Shaping a nanobody against a PCP reductase family protein

The surface covered by the starting nanobody was a largely helical patch of phenylalanine, methionine and proline, together with several charged residues and part of the C-terminal tail. It belonged to a PCP reductase family protein from an Omnitrophica bacterium, possibly represented here by a single domain. All structures and binding outcomes below were in silico predictions from a model, not measurements.

Target sequence: MTDSPKVNADFPWDSDAAAKFQEMLRRMPVFARPMAERPVARKAEQLAVAGGQSAVSVRYLIDAFFEVTPFGFHGPMMTDMEAVGLDYRSFGHPRDYTRG

Starting nanobody: DVQLVESGGGLVQPGGSLRLSCAYSGSISSYTVMDWYRQAPGKERELVAGIWRYDDDSADSTNYADSVKGRFTISRDSAKNTVYLQMNSLKPEDTAVYYCNAAVFEAELLGDYWGQGTQVTVSS

Structure prediction before any mutation:
Amino acid sequence: MTDSPKVNADFPWDSDAAAKFQEMLRRMPVFARPMAERPVARKAEQLAVAGGQSAVSVRYLIDAFFEVTPFGFHGPMMTDMEAVGLDYRSFGHPRDYTRG
Amino acid sequence: DVQLVESGGGLVQPGGSLRLSCAYSGSISSYTVMDWYRQAPGKERELVAGIWRYDDDSADSTNYADSVKGRFTISRDSAKNTVYLQMNSLKPEDTAVYYCNAAVFEAELLGDYWGQGTQVTVSS
Repeated sequence: MTDSPKVNADFPWDSDAAAKFQEMLRRMPVFARPMAERPVARKAEQLAVAGGQSAVSVRYLIDAFFEVTPFGFHGPMMTDMEAVGLDYRSFGHPRDYTRG
Repeated sequence: DVQLVESGGGLVQPGGSLRLSCAYSGSISSYTVMDWYRQAPGKERELVAGIWRYDDDSADSTNYADSVKGRFTISRDSAKNTVYLQMNSLKPEDTAVYYCNAAVFEAELLGDYWGQGTQVTVSS
């Protein structure tokens, strides 16, 4: 527990996680980016904190995308992840095609 | 609202082929993700194939489950408001109810629409 940090201060990101996140956003249609940008970032930071981490790594970016992305867009999401080099399978992430 | 109606299911022998159709009604954008899912008895519903475009000038992008790659082909005929799933080299493990799904980004809201399903049974 930090003493009196800014609770809403920007949480640090690993440089490769930040770069991959921007690549994912650039592949999305402009009208769809608001659905992803802030919600995915917030979730990734929440997951990293819950995991006792001091920065967002690729693992947490990937987890956040799977949790935030509406199920019907998981296909394009996974295709984009493969294209930008986010290896979601290697982090043990189930390829969950089931309905949420 | 979008309505989806699947057809083309049936009983087929192993090695056979079927083509499923998903007719959709209502106005949908070219940015809609159209998917086929399937659900076998006692199993969770799983993604089989999807088709979408990143913009109106792009070719369709597709995605396939590993278990169907090389055997199934998803395609779209926008003039007929229909998405197809061509299923070749069918196996008993392909037996399932197949569902069409549309994920639609519309007026800042995400729509998620499902058909009622069509049965595919592969048995000798």

Numbering runs sequentially along each chain and follows no antibody scheme. Each round changed the template, meaning the best design so far.

Round 1 made the change L110M in CDR3, where the leucine lay against target P70 and F73. The variant scored below the template and could not be placed reliably on the target. Methionine is similarly hydrophobic but more flexible, and no contacts were available to explain the loss.

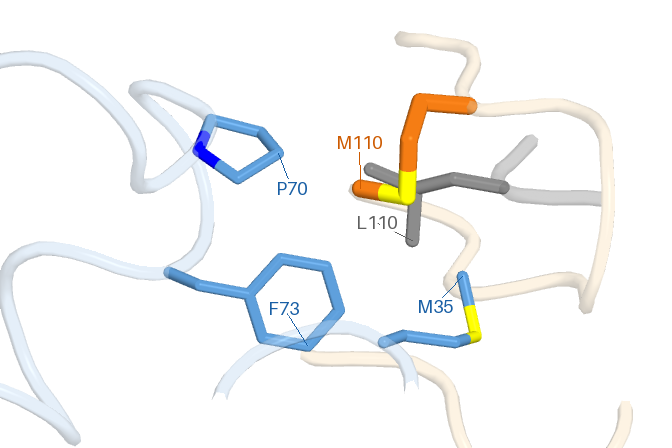
L110M beside target M35, P70 and F73, with the old side chain gray, the new one orange and target residues blue. These views use one predicted model apiece and draw its polar contacts as dashes; the text follows the consensus of the predictions, so the two can differ.

Round 2 tried V33M/D35T/Y54S. In CDR1, V33 rested on target F73 and P76, and D35 grazed G72. In CDR2, Y54 leaned on target R27 and hydrogen-bonded to D80. Predicted affinity was lower, with no dependable pose. Serine was probably too short to replace tyrosine, though any of the changes could have contributed.

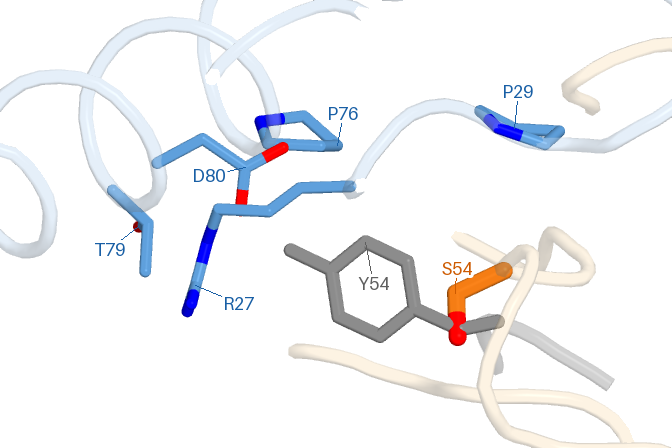
Y54S near target R27, P76 and D80.

Round 3, D35G/Y54L/L110G, altered the residues facing target G72, the R27 and D80 pair, and the P70 and F73 pair, respectively. It scored below the template, and its placement was uncertain. Removing two side chains and a hydroxyl-bearing ring plausibly left too little to hold the target.

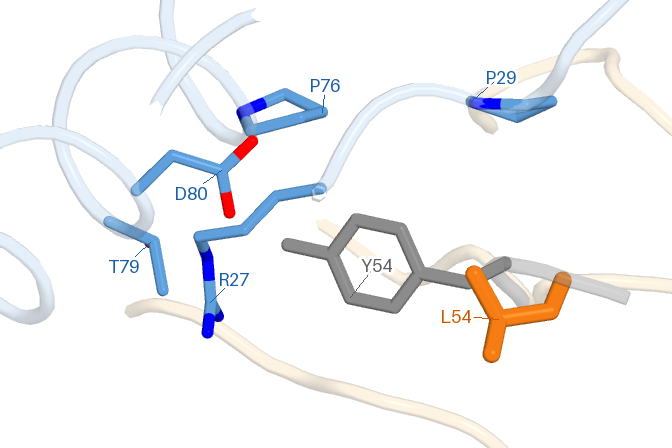
Y54L laid onto the earlier pose, near target R27, P76 and D80.

Round 4 introduced A103L/F105I in CDR3, where A103 sat against target G72 and F73, and F105 against target F31 and M35. Predicted affinity was lower and no clear pose emerged. Leucine may have crowded a tight site, or isoleucine may have covered less than the flat ring.

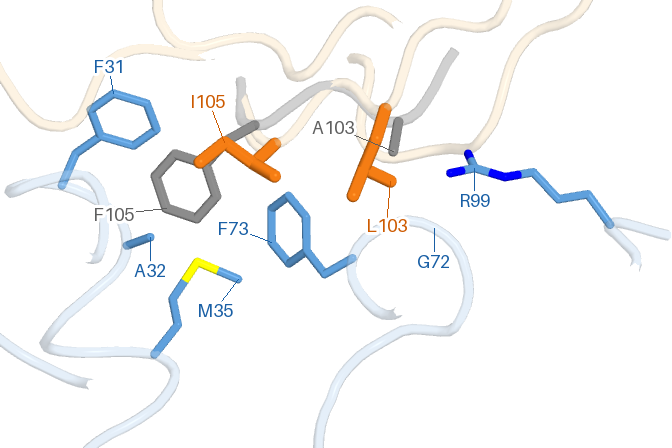
F105I and A103L with target F31, M35, G72 and F73.

Round 5 combined Y31M/V33W/F105L. Binder Y31 and F105 both met target F31, F105 also reached target M35, and V33 touched target F73 and P76. The design scored below the template, without a trustworthy pose. Losing two rings around target F31 was one possible cause, and the bulk of tryptophan another.

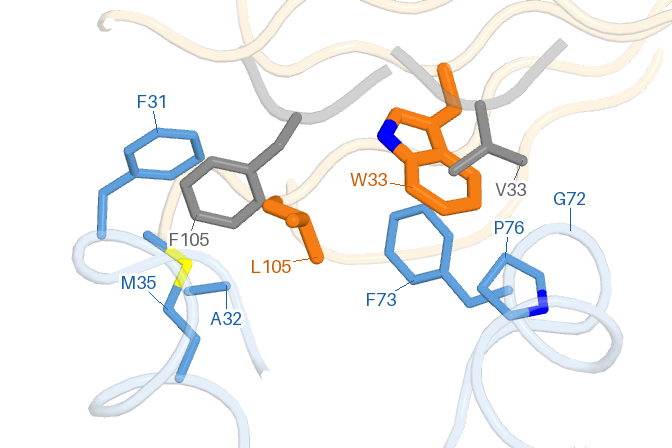
V33W and F105L with target F31, M35, F73 and P76.

Round 6, A103L/F105Y/L110W, enlarged three CDR3 residues that together covered target F31, M35, P70, G72 and F73. Predicted affinity was lower, and the complex was poorly defined. The loop may have become too bulky to sit flat, although no single change could be blamed.

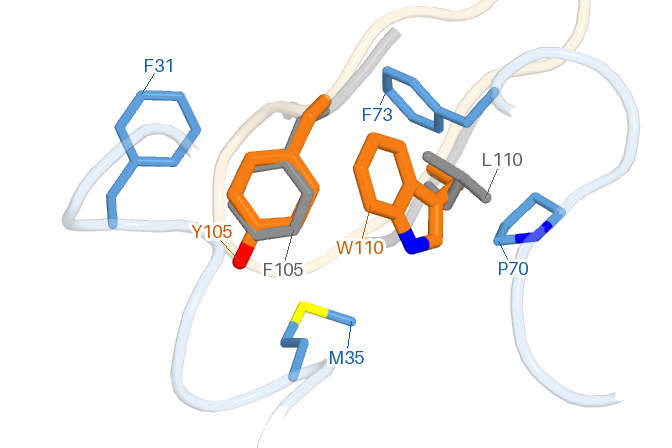
L110W and F105Y with target F31, M35, P70 and F73.

Round 7 tested Y54Q alone, replacing the tyrosine that met target R27 and D80. It scored below the template and gave no reliable pose. Glutamine can also form hydrogen bonds, so the loss suggested that the ring's surface or reach mattered.

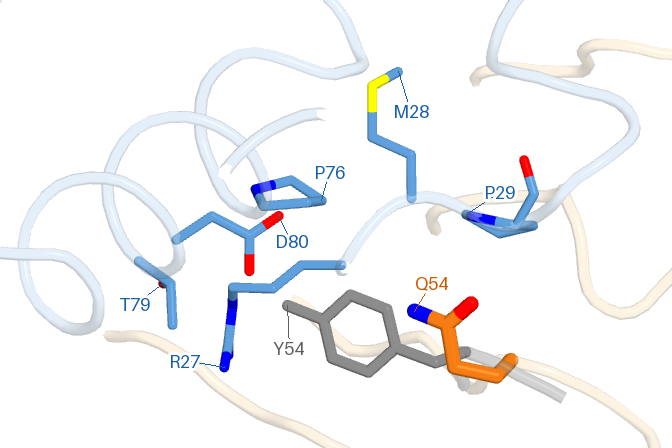
Y54Q laid onto the earlier pose, near target R27, P29 and D80.

Round 8 made F105Y/D112Q. F105 lay on target F31 and M35, while D112 had no lasting contact. The variant scored above the template and replaced it. Y105 kept both partners, and Q112 brushed target F71 and G72. Framework D66 gained contact with target R95 and a backbone hydrogen bond to D96, though this brought two acids close. Binder L47 left target Y97, and Y54 lost its bond to target D80. Keeping a ring at 105 probably preserved the packing, but the gain belonged to the pair.

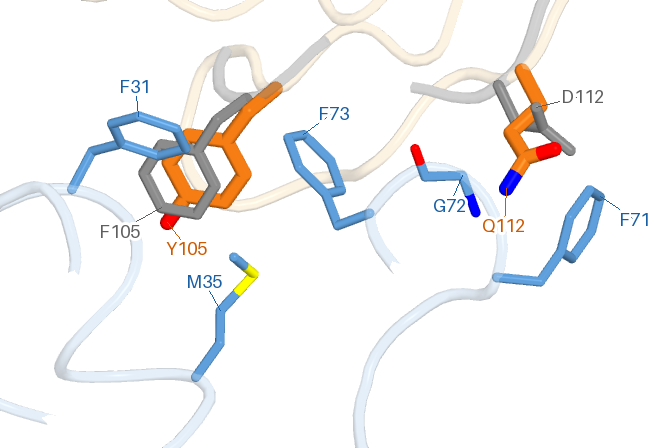
F105Y and D112Q with target F31, M35, F71 and G72.

Round 9 tried L109G/L110M. L109 had no steady partner, and L110 rested on target P70 and F73. Predicted affinity was higher, and both changes were carried forward. M110 kept those contacts and added target M35, which G109 also grazed, while Y54 regained its bond to target D80. Since L110M alone had hurt in round 1, glycine may have let the loop bend to seat the methionine, although the changes from round 8 were now present too.

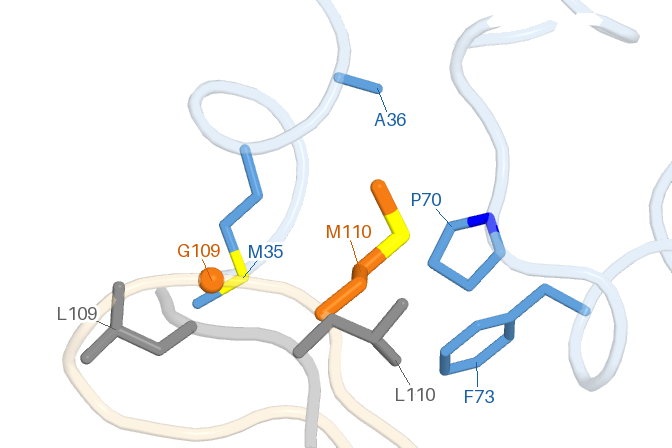
L110M and L109G near target M35, A36, P70 and F73, with the old binder laid onto the new pose.

Round 10 made G111K at a CDR3 glycine that only skimmed target F73. It scored about level with the template, which was retained. The lysine made the same faint contact, and binder Y105 picked up target M28. The new side chain probably pointed mostly into solvent.

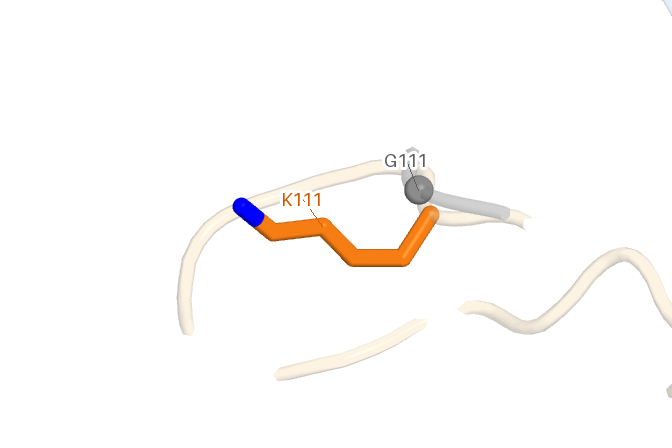
G111K, with no target residue close enough to be drawn.

Round 11 introduced D55E in CDR2, where the aspartate had no persistent contact. This scored above the template and became the new one. E55 lay against target P29 and hydrogen-bonded to the backbone of V30, while binder D66 again drew near the like-charged target D96. With charge unchanged, the likely benefit was reach: one more methylene let the carboxylate meet the target's main chain.

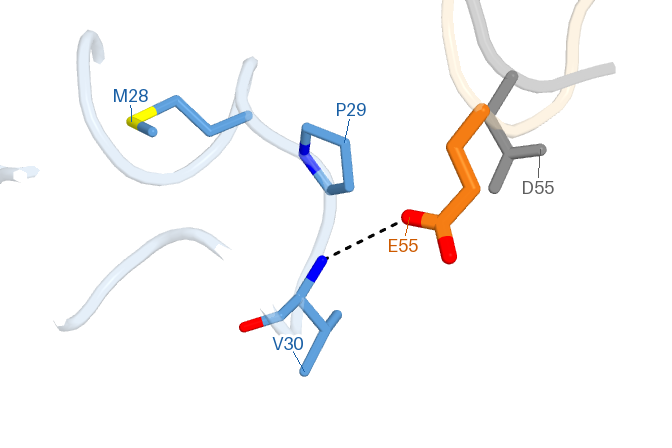
D55E beside target M28, P29 and V30.

Round 12 tried Y54A/E55K. Y54 by then hydrogen-bonded to target R27 and D80, and E55 held target P29 and V30. Predicted affinity was far lower. A54 kept no steady contact, and K55 sat near the similarly positive target R33. Framework Y37 and N63 lost their bonds to the target backbone at F71 and G75, although L47 reached target Y97 and N63 reached R95. Lost anchoring and charge repulsion may both have contributed.

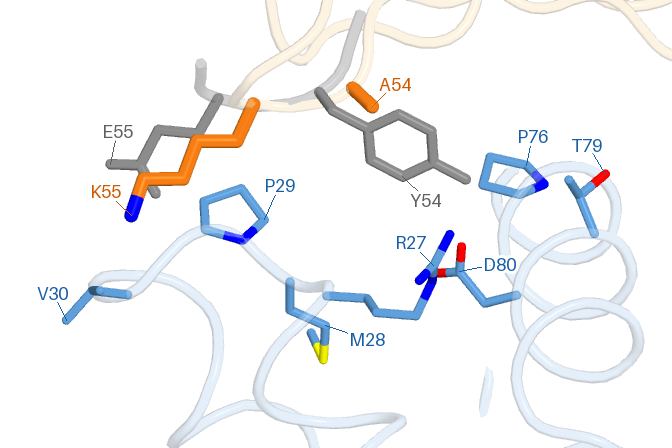
E55K and Y54A with target R27, P29, V30 and D80.

Round 13 made Y31N/E55Y. Binder Y31 covered target P29 and F31, while E55 met P29 and the V30 backbone. The variant scored far below the template and had no convincing pose. Asparagine offers little hydrophobic surface and tyrosine lacks a carboxylate, so either could have loosened the hold around target P29.

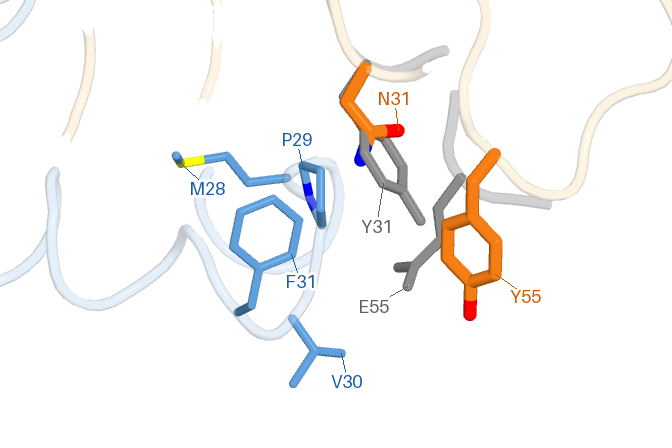
E55Y and Y31N laid onto the earlier pose, near target P29, V30 and F31.

Round 14, Q112D, restored the original residue where glutamine now touched target F71 and hydrogen-bonded to the G72 backbone. Predicted affinity was lower. D112 made no lasting contact, and binder N63 lost its hold on target G75. In this version of the loop, the shorter side chain apparently could not reach.

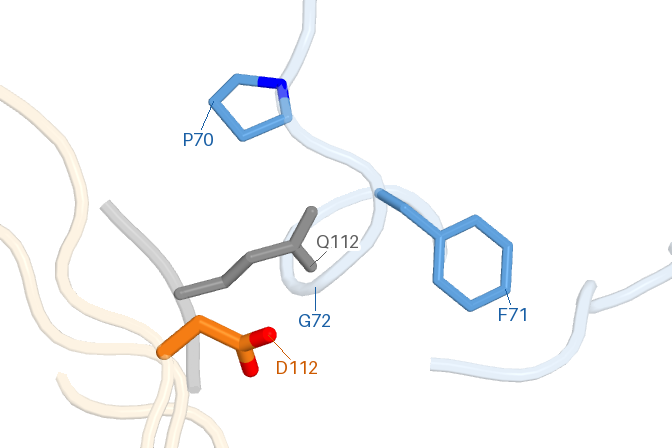
Q112D beside target P70, F71 and G72.

Round 15 combined Y54G/A103V/Y105W. Y54 bonded to target R27 and D80, A103 sat on G72 and F73, and Y105 nestled among target P29, F31, A32, M35 and F73. The design scored far below the template and could not be positioned with confidence. It plausibly emptied one site while overfilling the other two.

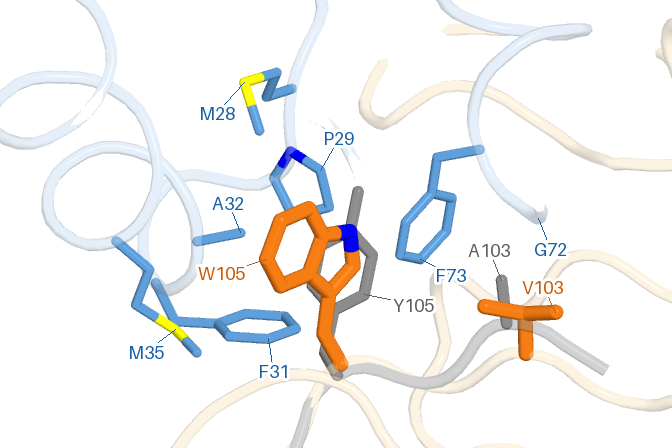
Y105W and A103V with target P29, F31, M35, G72 and F73.

Round 16 made A107K/G111K/Q112D. A107 had no steady partner, G111 skimmed target F73, and Q112 engaged target F71 and G72. Predicted affinity was higher, and all three changes entered the template. K107 had no lasting contact and K111 only brushed target P70 and F73. D112, however, settled against target P70 and G72 and hydrogen-bonded to the backbone of F71 and G72. Alone, Q112D had hurt and G111K had made little difference, so the lysines may have repositioned the aspartate or offset its charge.

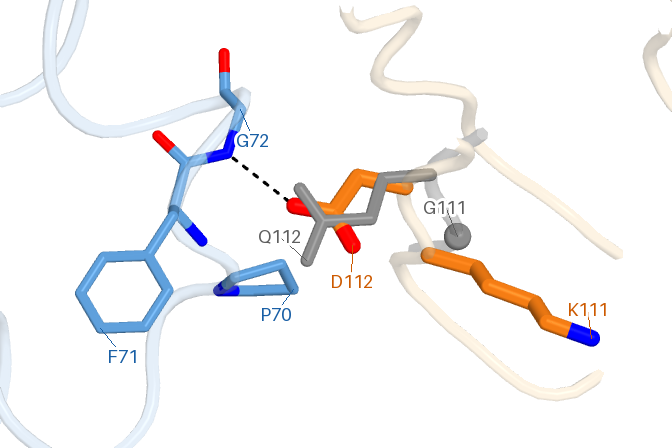
Q112D and G111K with target P70, F71 and G72.

Round 17 tried G109L/M110L, restoring both starting leucines. G109 grazed target M35, and M110 spanned target M35, A36, P70 and F73. Predicted affinity was far lower, with no settled pose. This agreed with round 9 and suggested that a flexible glycine and a long, unbranched neighbor worked together.

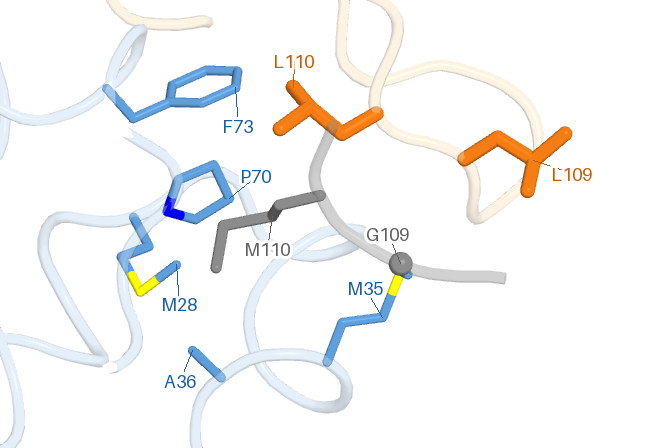
M110L and G109L with target M35, A36, P70 and F73.

Round 18, D35F/N101D/A103S, changed three binder residues around target G72. D35 and A103 pressed on it, N101 just reached it, and A103 also met target F73. The variant scored far below the template, and its pose was unresolved. Added bulk, charge or polarity may have been hard to accommodate so near the target's backbone.

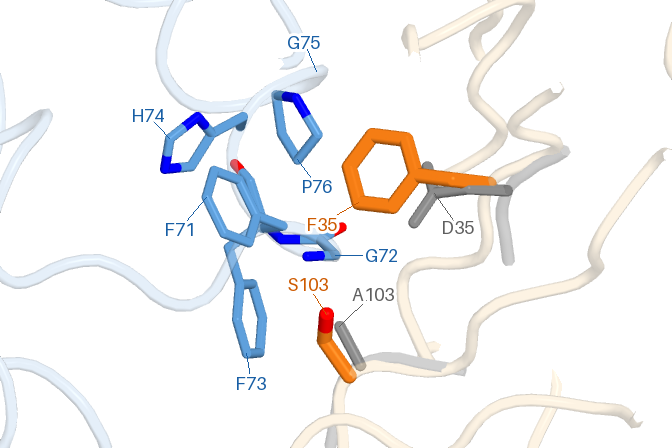
A103S and D35F laid onto the earlier pose, near target F71, G72, F73 and P76.

Round 19 made D35E/Y54G/Y105F. Binder D35 lay on target G72, Y54 bonded to R27 and D80, and Y105 sat among target P29, F31, A32, M35 and F73. Predicted affinity was far lower, and no reliable complex emerged. Removing the Y54 side chain was the most drastic change and a likely cause, but the subtler two could not be cleared.

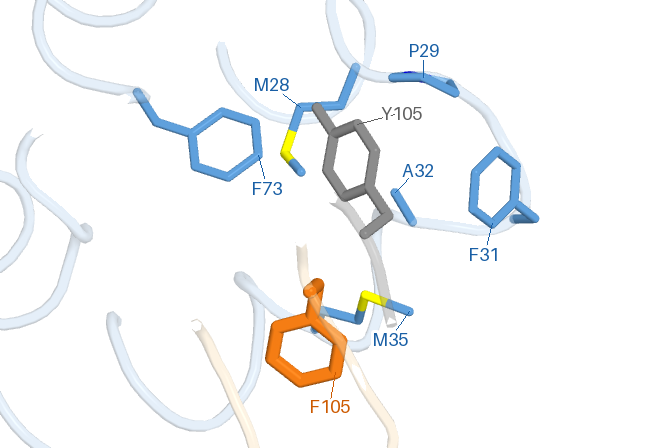
Y105F laid onto the earlier pose, near target P29, F31, M35 and F73.

The best design overall came from round 16 and scored far above the start. It carried D55E/F105Y/A107K/L109G/L110M/G111K, with position 112 back at its original aspartate.

Final nanobody: DVQLVESGGGLVQPGGSLRLSCAYSGSISSYTVMDWYRQAPGKERELVAGIWRYEDDSADSTNYADSVKGRFTISRDSAKNTVYLQMNSLKPEDTAVYYCNAAVYEKEGMKDYWGQGTQVTVSS

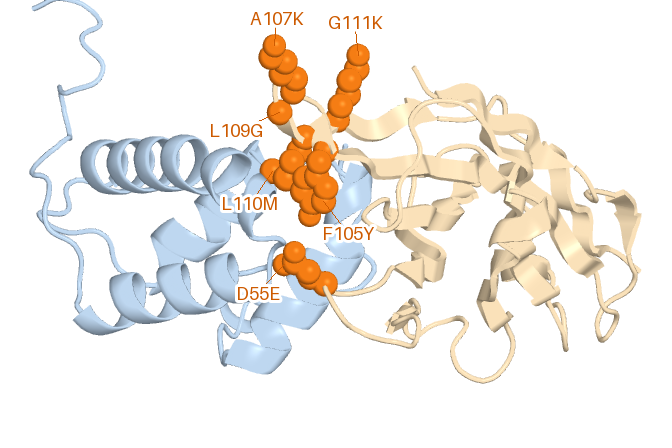
The final complex, with the target pale blue, the binder pale orange and side chains that differ from the start as orange spheres.

The predictions favored a binder that covered the target's hydrophobic patch around P29, F31, M35, P70 and F73. That meant aromatic rings at binder positions 31 and 105, both tyrosine in the best design, and methionine at 110 paired with glycine at 109. Compact binder residues V33, D35 and A103 suited the close approach to target G72, F73 and P76.

Around that core, the predictions favored polar groups with enough reach: tyrosine at 54 for target R27 and D80, glutamate at 55 for the target V30 backbone, and a hydrogen-bonding residue at 112 for the backbone around target G72. Glutamine served there, as did aspartate once the CDR3 lysines were present. Binder W52 and N63 on target G75 and T79, Y37 and W114 on target F71, and salt bridges from E44 and D66 to target R99 and R89 supported the modelled interface, though none was varied. The changes to avoid, mostly judged in combination, were replacing Y54, putting a positive charge at 55, stripping the rings from 31 or 105, enlarging 33, 35 or 103, and returning 109 and 110 to leucine.